# Side-chain requirements of a minibinder against a family I36 peptidase inhibitor

## The starting design and its pose

The starting design was a helical minibinder of 71 residues, modelled with its third helix lying across strands and loops of the target, a peptidase inhibitor family I36 protein from Fodinicola feengrottensis. All structures and binding effects described here were computed, not measured, and may be mistaken.

Target sequence: MRKGIYALLAASMAMALYAPALPAAAAPQPTRPQTVRPMDPDGLLWAYSDANFSGRSCSWGGDSAGWSSCGFNDVASSVRNNGYTGQYDAVRFFKDGNYSGPSMCLSRGDSWSNLANQRWSDGSNANDSISSHFWTHLCS

Starting binder sequence: MKEVIKELEKLLKAGKFNDAAKLLAKFLKEEGFSLQQQMRITKMYYDLLAEYPGEYPKALEKFYEFVKSQQ

Modelled complex:
Amino acid sequence: MRKGIYALLAASMAMALYAPALPAAAAPQPTRPQTVRPMDPDGLLWAYSDANFSGRSCSWGGDSAGWSSCGFNDVASSVRNNGYTGQYDAVRFFKDGNYSGPSMCLSRGDSWSNLANQRWSDGSNANDSISSHFWTHLCS
Amino acid sequence: MKEVIKELEKLLKAGKFNDAAKLLAKFLKEEGFSLQQQMRITKMYYDLLAEYPGEYPKALEKFYEFVKSQQ
């Protein structure tokens, strides 16, 4: 009976007061399985291997002619433009390396939580197909 | 080169942005620009289109001068 009483006591004493806040102390890493925007910009483009800003990630503060540098060529399933406000704060993505092939553009503060819902300029699916990007003036 | 610029203008005015991008890429490869030159020219293309939204003759005039400077 010691385990049953022990479990009951521990649960009723500690967790009754603590139940709503248990994840708060170990609050989710800023890995964003939730909302599409962070509270504060960090100046970075973020890419994630899974939808909803989950899985492995890579980030860039500048342009990249090839996402293979962090193992992310044709990998991303979600992206977030967490750039600072500025003249060159939009991101143009390309299907092929070296700014080649179809493109699409993401404004500062915006995100795509599931690239399977996005299409390249040629109509093909954007999931797992981004290879390069540069920062640009605006999405025109 | 001027012929390509005129065709780009035609495609952009018709809203055929993907066709214009394909034409640009073909032109850059055929002219023998290095990979780094092609990347710079492509970035300038999109930057000028964004700077002069809907003003395709103006954007492409500045683009043409930039391409010449890369040769």

Along binder helix 3, L35 rested on target N98, and M39 on target A65, N98 and Y99. Binder K43 lay against target F134 and hydrogen-bonded to the backbone of W135. Binder Y46 covered target strand residues R92, F94 and F134, while D47 hydrogen-bonded to target T136. From helix 2, binder N18 hydrogen-bonded to target S121 and touched D122.

In each round, a script made replacements in the baseline, the best binder up to that point.

## Helix 3 and the target strands

Round 1 combined K43L, Y46E and D47E, and ranked far lower than the starting design. The variant could not be placed reliably on the target. It had exchanged the ring over target F94 and F134 for a carboxylate and lost the lysine amine, either of which could have been costly.

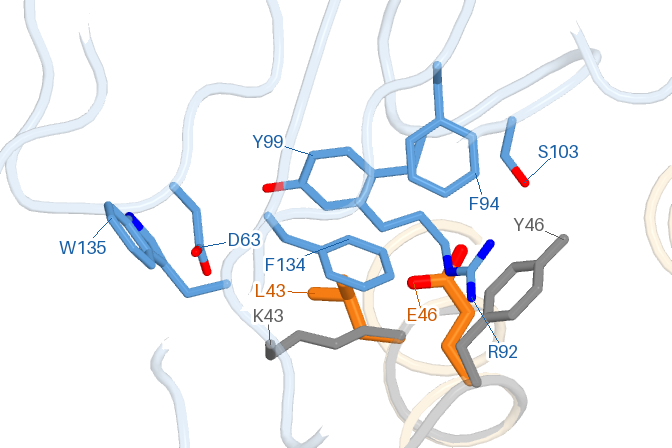
Y46E and K43L are laid onto the earlier pose near target R92, F94 and F134, with old side chains gray, new ones orange and target residues blue. These views use one predicted model apiece and draw its polar contacts as dashes; the description keeps to bonds found in a majority of the models.

In round 2, N18S, Y46R and D47F gave a large predicted loss, with no dependable pose. Arginine would have brought positive charge close to target R92, and phenylalanine could not keep the side-chain hydrogen bond to target T136, although their effects were not separated.

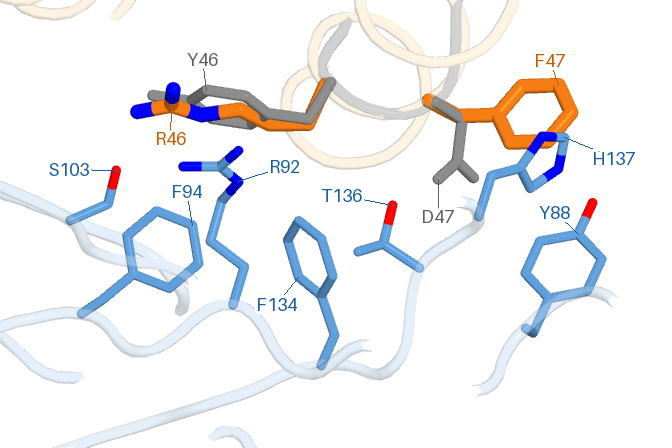
D47F and Y46R are superimposed on the earlier pose beside target R92, F134 and T136.

K43I, L49F and E51V, in round 3, were computed to be strongly unfavorable, and the binder's position became uncertain. Binder loop residues L49 and E51 had only grazed target S140 and H137, respectively, so the more closely engaged K43 was the likelier, though unproven, source of the loss.

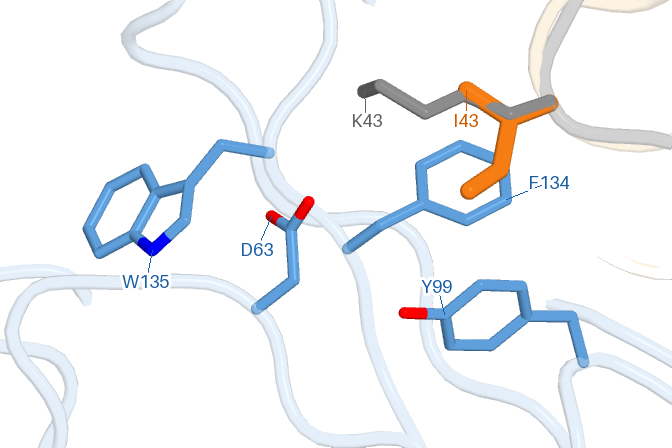
K43I is shown on the earlier pose near target D63, F134 and W135.

Round 4 introduced N18D, Y46W and D47N, which ranked higher and together formed the new baseline. Binder D18 still hydrogen-bonded to target S121 and N47 to target T136, while W46 covered target R92, F94 and F134. Binder K43 traded its bond to the target W135 backbone for a salt bridge with target D63, and M39 lost touch with target A65. The broader indole may have suited this aromatic patch, but no single replacement could be credited.

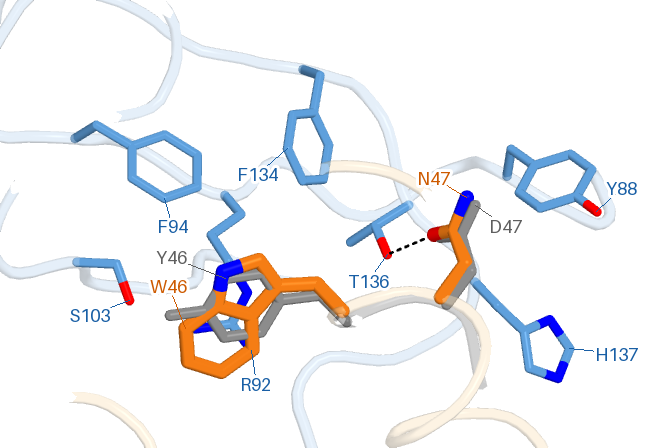
Y46W and D47N are shown with target R92, F94, F134 and T136.

## Helix 3 and the target loops

The round 5 variant, carrying K43Y, N47M and P53N, was far inferior by the score and had no trustworthy pose. Tyrosine could not supply a charge for target D63, and methionine was a poor hydrogen-bond partner for target T136. Binder P53, in helix 4, had merely brushed target S140.

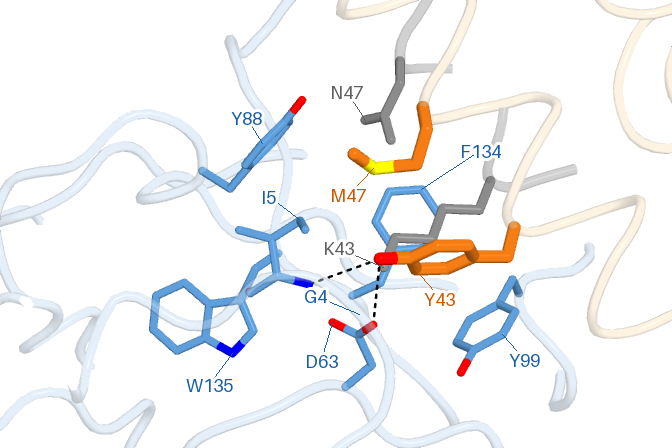
K43Y and N47M appear with target D63, Y88 and F134.

Round 6 paired D18K with M39R and ranked far lower, leaving the binding geometry unresolved. One replacement reversed the charge beside target S121. The other put a charged group where methionine had lain against target N98 and Y99, perhaps a costly place to shed water.

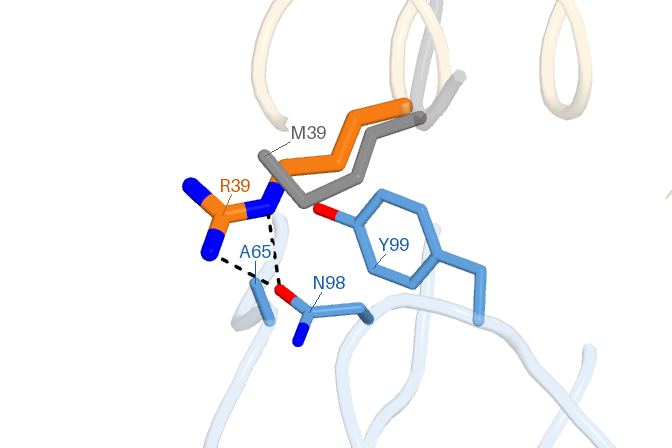
M39R is drawn with target A65, N98 and Y99.

L35K and K43G produced a large predicted loss in round 7, and no clear pose emerged. Glycine removed the side chain that had joined target D63 and F134, and it also tends to destabilize helices. Any effect of the new lysine near target N98 could not be distinguished.

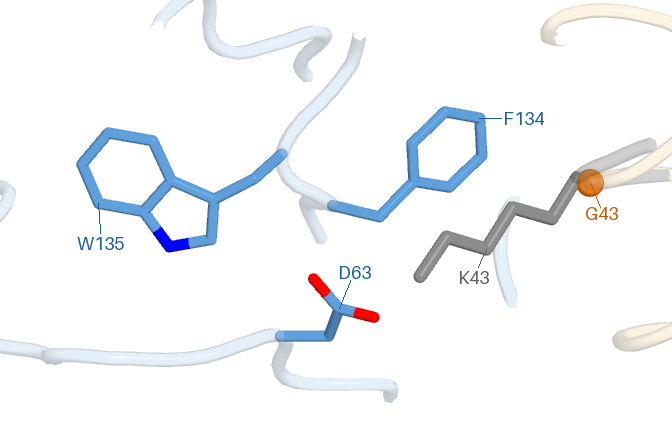
K43G is overlaid on the earlier pose beside target D63, F134 and W135.

Round 8 tested L35F and K43A, a pair computed to be highly unfavorable, again without a reliable placement. Alanine suits helices, so the missing lysine contacts offered a simpler explanation for both rounds than helix instability. A bulkier ring against target N98 may also have contributed.

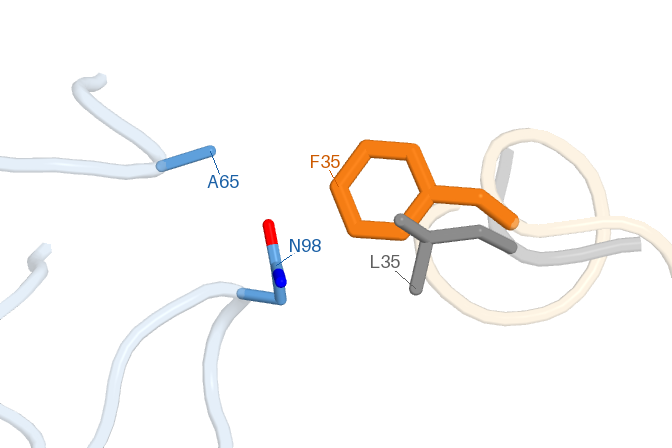
L35F is placed on the earlier pose near target A65 and N98.

With M39S, K43V and P53W, round 9 ranked far below the baseline. The complex was too uncertain to yield contacts. Serine and valine were probably too short to replace the packing of binder M39 on target Y99 and of K43 on target F134, and valine offered target D63 no charge.

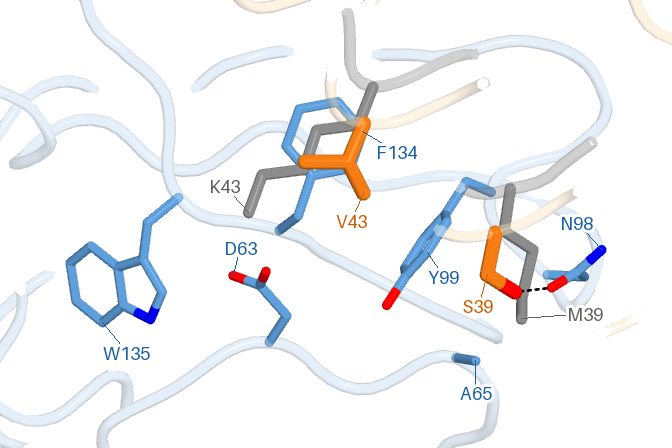
M39S and K43V are shown among target D63, N98, Y99 and F134.

## The centre and flanks of the interface

Round 10 brought D18E, M39L and A50R, and the result was much inferior by the score, with no settled pose. The first two replacements preserved chemical character but altered reach or branching. The third placed a long cation where binder A50 had lightly touched target H137 and L138. The contacts did not reveal which mattered.

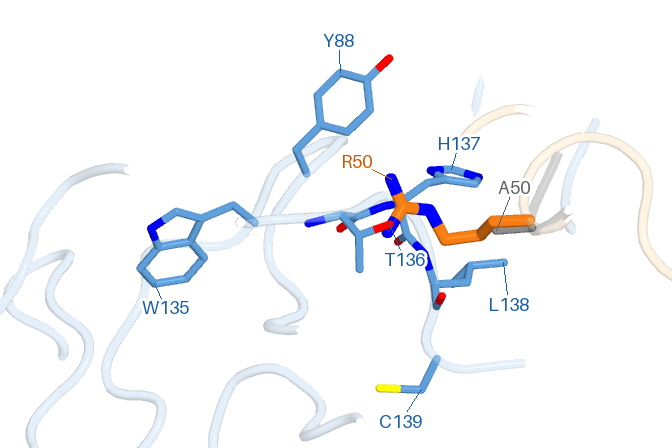
A50R is laid onto the earlier pose beside target T136, H137 and L138.

A50F alone, in round 11, gave a large predicted loss. The binder could no longer be positioned with confidence, a result that the alanine's marginal contacts with target H137 and L138 did little to explain.

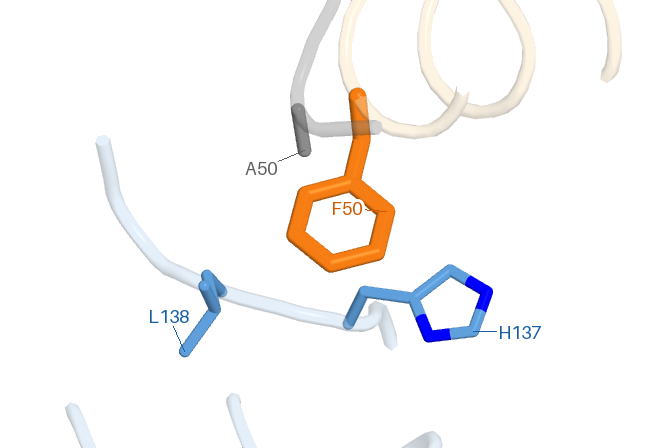
A50F appears with target H137 and L138.

In round 12, the single replacement K43M ranked far lower and yielded no credible pose. Methionine retained a long, flexible chain that could in principle lie on target F134, but lacked the amine that had paired with target D63. This suggested a need for the charged tip, consistent with every earlier replacement of K43.

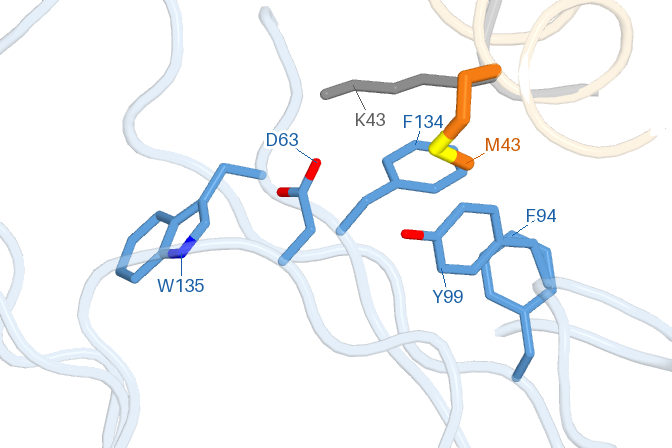
K43M is superimposed on the earlier pose near target D63, Y99 and F134.

Round 13 isolated D18K, which was computed to be strongly unfavorable and left the pose undetermined. Lysine may have been too long to reproduce the aspartate's hydrogen bond to target S121. Having the acidic target D122 nearby evidently did not compensate.

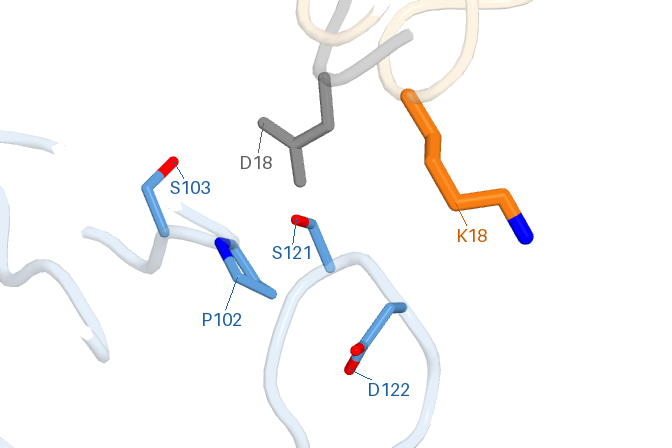
D18K is drawn with target S103, S121 and D122.

L35T, in round 14, produced a predicted gain and was carried forward. Threonine kept the contact with target N98 as the pose shifted. Binder D18 now touched target D122 and M39 regained target A65, while W46 lost target F94. A small polar residue may have let the helix settle better against this loop.

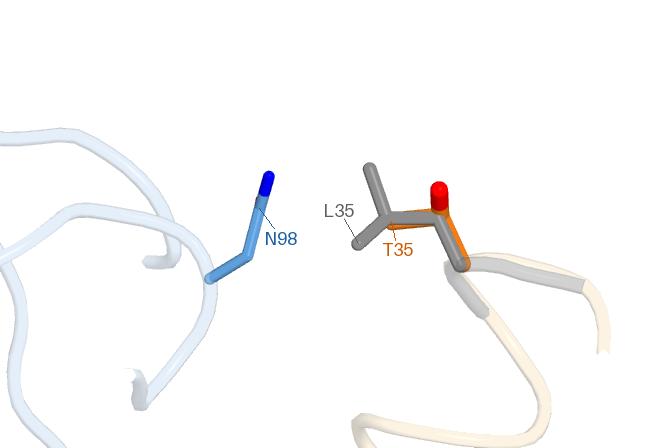
L35T is shown beside target N98, with the old binder laid onto the new pose.

## The binder loops and neighbouring helices

Round 15 combined G15W and K16F, and was inferior by the score. Neither binder loop position touched the target consistently before or after, so direct contacts did not explain the decline, although the pose moved. Losing glycine's flexibility may have strained the loop.

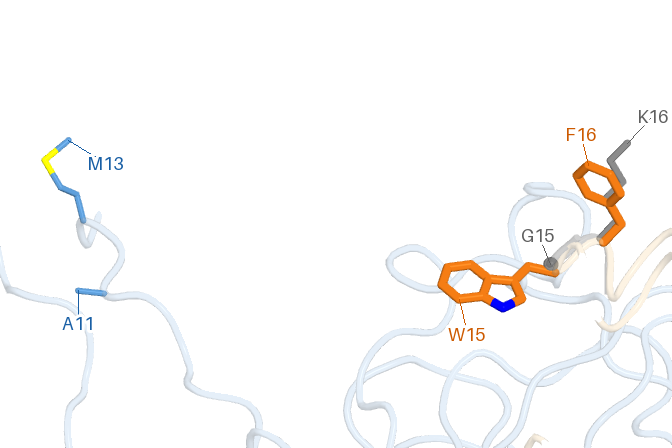
G15W and K16F appear with target A11 and M13.

A14L and A50Q ranked far lower in round 16. Yet in the shifted pose, binder Q50 kept the alanine's packing on target L138 and added hydrogen bonds to target R92, T136 and the L138 backbone. Binder D18 also bonded to the target D122 backbone, while position 14 in helix 1 still made no lasting contact. The added bonds left the loss unexplained, showing that a richer network need not rank higher.

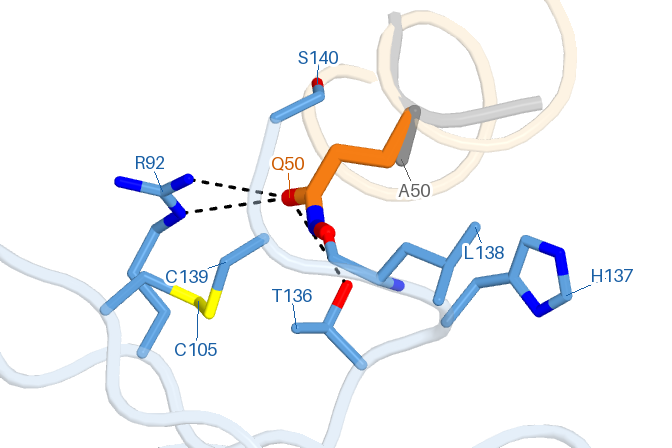
A50Q is shown with target R92, T136, H137 and L138.

In round 17, F17H left the ranking essentially unchanged and was not retained. The pose shifted, but neither ring at this helix 2 position engaged the target steadily.

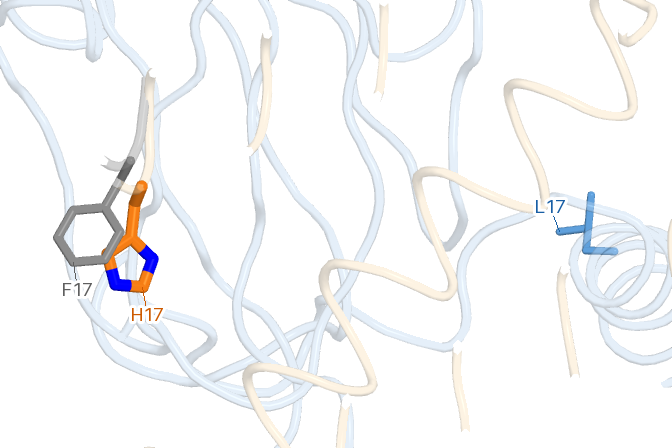
Binder replacement F17H is drawn with target L17.

Round 18 joined L49H with A50F, proved superior by the score, and became the baseline. The pose moved so that binder H49 grazed target H137, where leucine had made no persistent contact. F50 gave up the alanine's packing on target L138 and found no steady partner. Elsewhere, binder T42 gained packing on target F94 and N47 a hydrogen bond to the target H137 backbone, while D18 lost its bond to target S121 and its contact with D122.

The benefit may therefore have come from reseating helix 3. A50F had fared very differently in round 11, but both L35T and L49H now accompanied it, so the reversal could not be assigned to either.

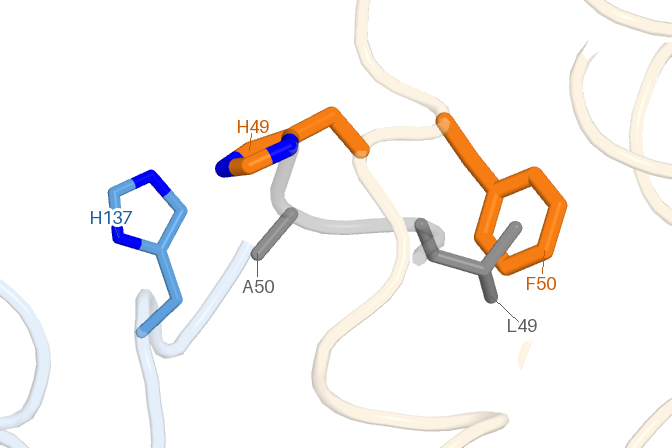
A50F and L49H are shown near target H137, with the old binder laid onto the new pose.

M39E and K43V, in round 19, gave a large predicted loss and no well-defined complex. Glutamate put a charge where methionine had packed against target A65, N98 and Y99, and valine removed the partner of target D63. Either could have accounted for the result.

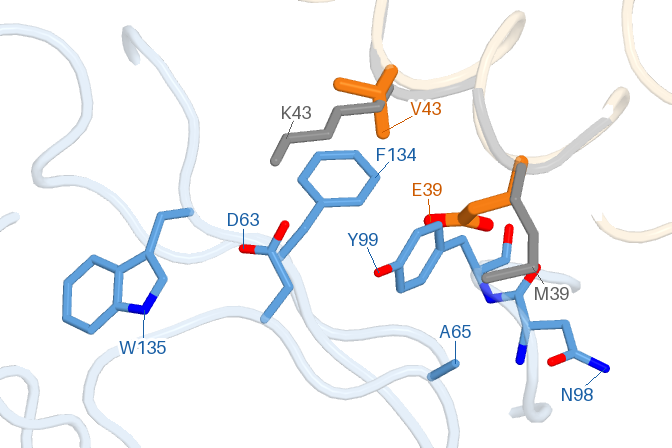
K43V and M39E are overlaid on the earlier pose near target D63, A65, Y99 and F134.

## The interface as a whole

The best design was that of round 18, which carried N18D, L35T, Y46W, D47N, L49H and A50F. It ranked far higher than the starting design, and its interface was predicted with confidence.

Final binder sequence: MKEVIKELEKLLKAGKFDDAAKLLAKFLKEEGFSTQQQMRITKMYWNLHFEYPGEYPKALEKFYEFVKSQQ

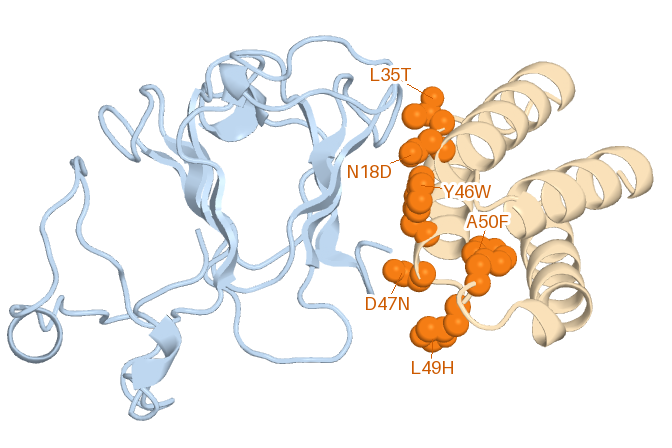
The final complex is shown with the target pale blue, the binder pale orange and side chains that differ from the start as orange spheres.

The predictions favored an interface carried by binder helix 3. The clearest preference was for lysine at 43, pairing with target D63 while lying on F134. Threonine was preferred to leucine at 35, beside target N98. Methionine remained at 39 against target A65, N98 and Y99, although its alternatives were tested only in combination. Over the strands, the favored binder placed T42 on target F94 and a large aromatic, W46, on target R92 and F134. A neutral amide, N47, touched target Y88 and hydrogen-bonded to T136 and the H137 backbone. From helix 2, the short polar D18 rested on target S121.

The predictions argued against replacing binder K43 or placing lysine at 18 and, less directly, against charges at 39 or 46 and hydrophobic residues at 47. Larger residues at 50 were favored only in the combination of F50 with H49 and T35, so replacements in that loop had to be judged in the context of the whole binder.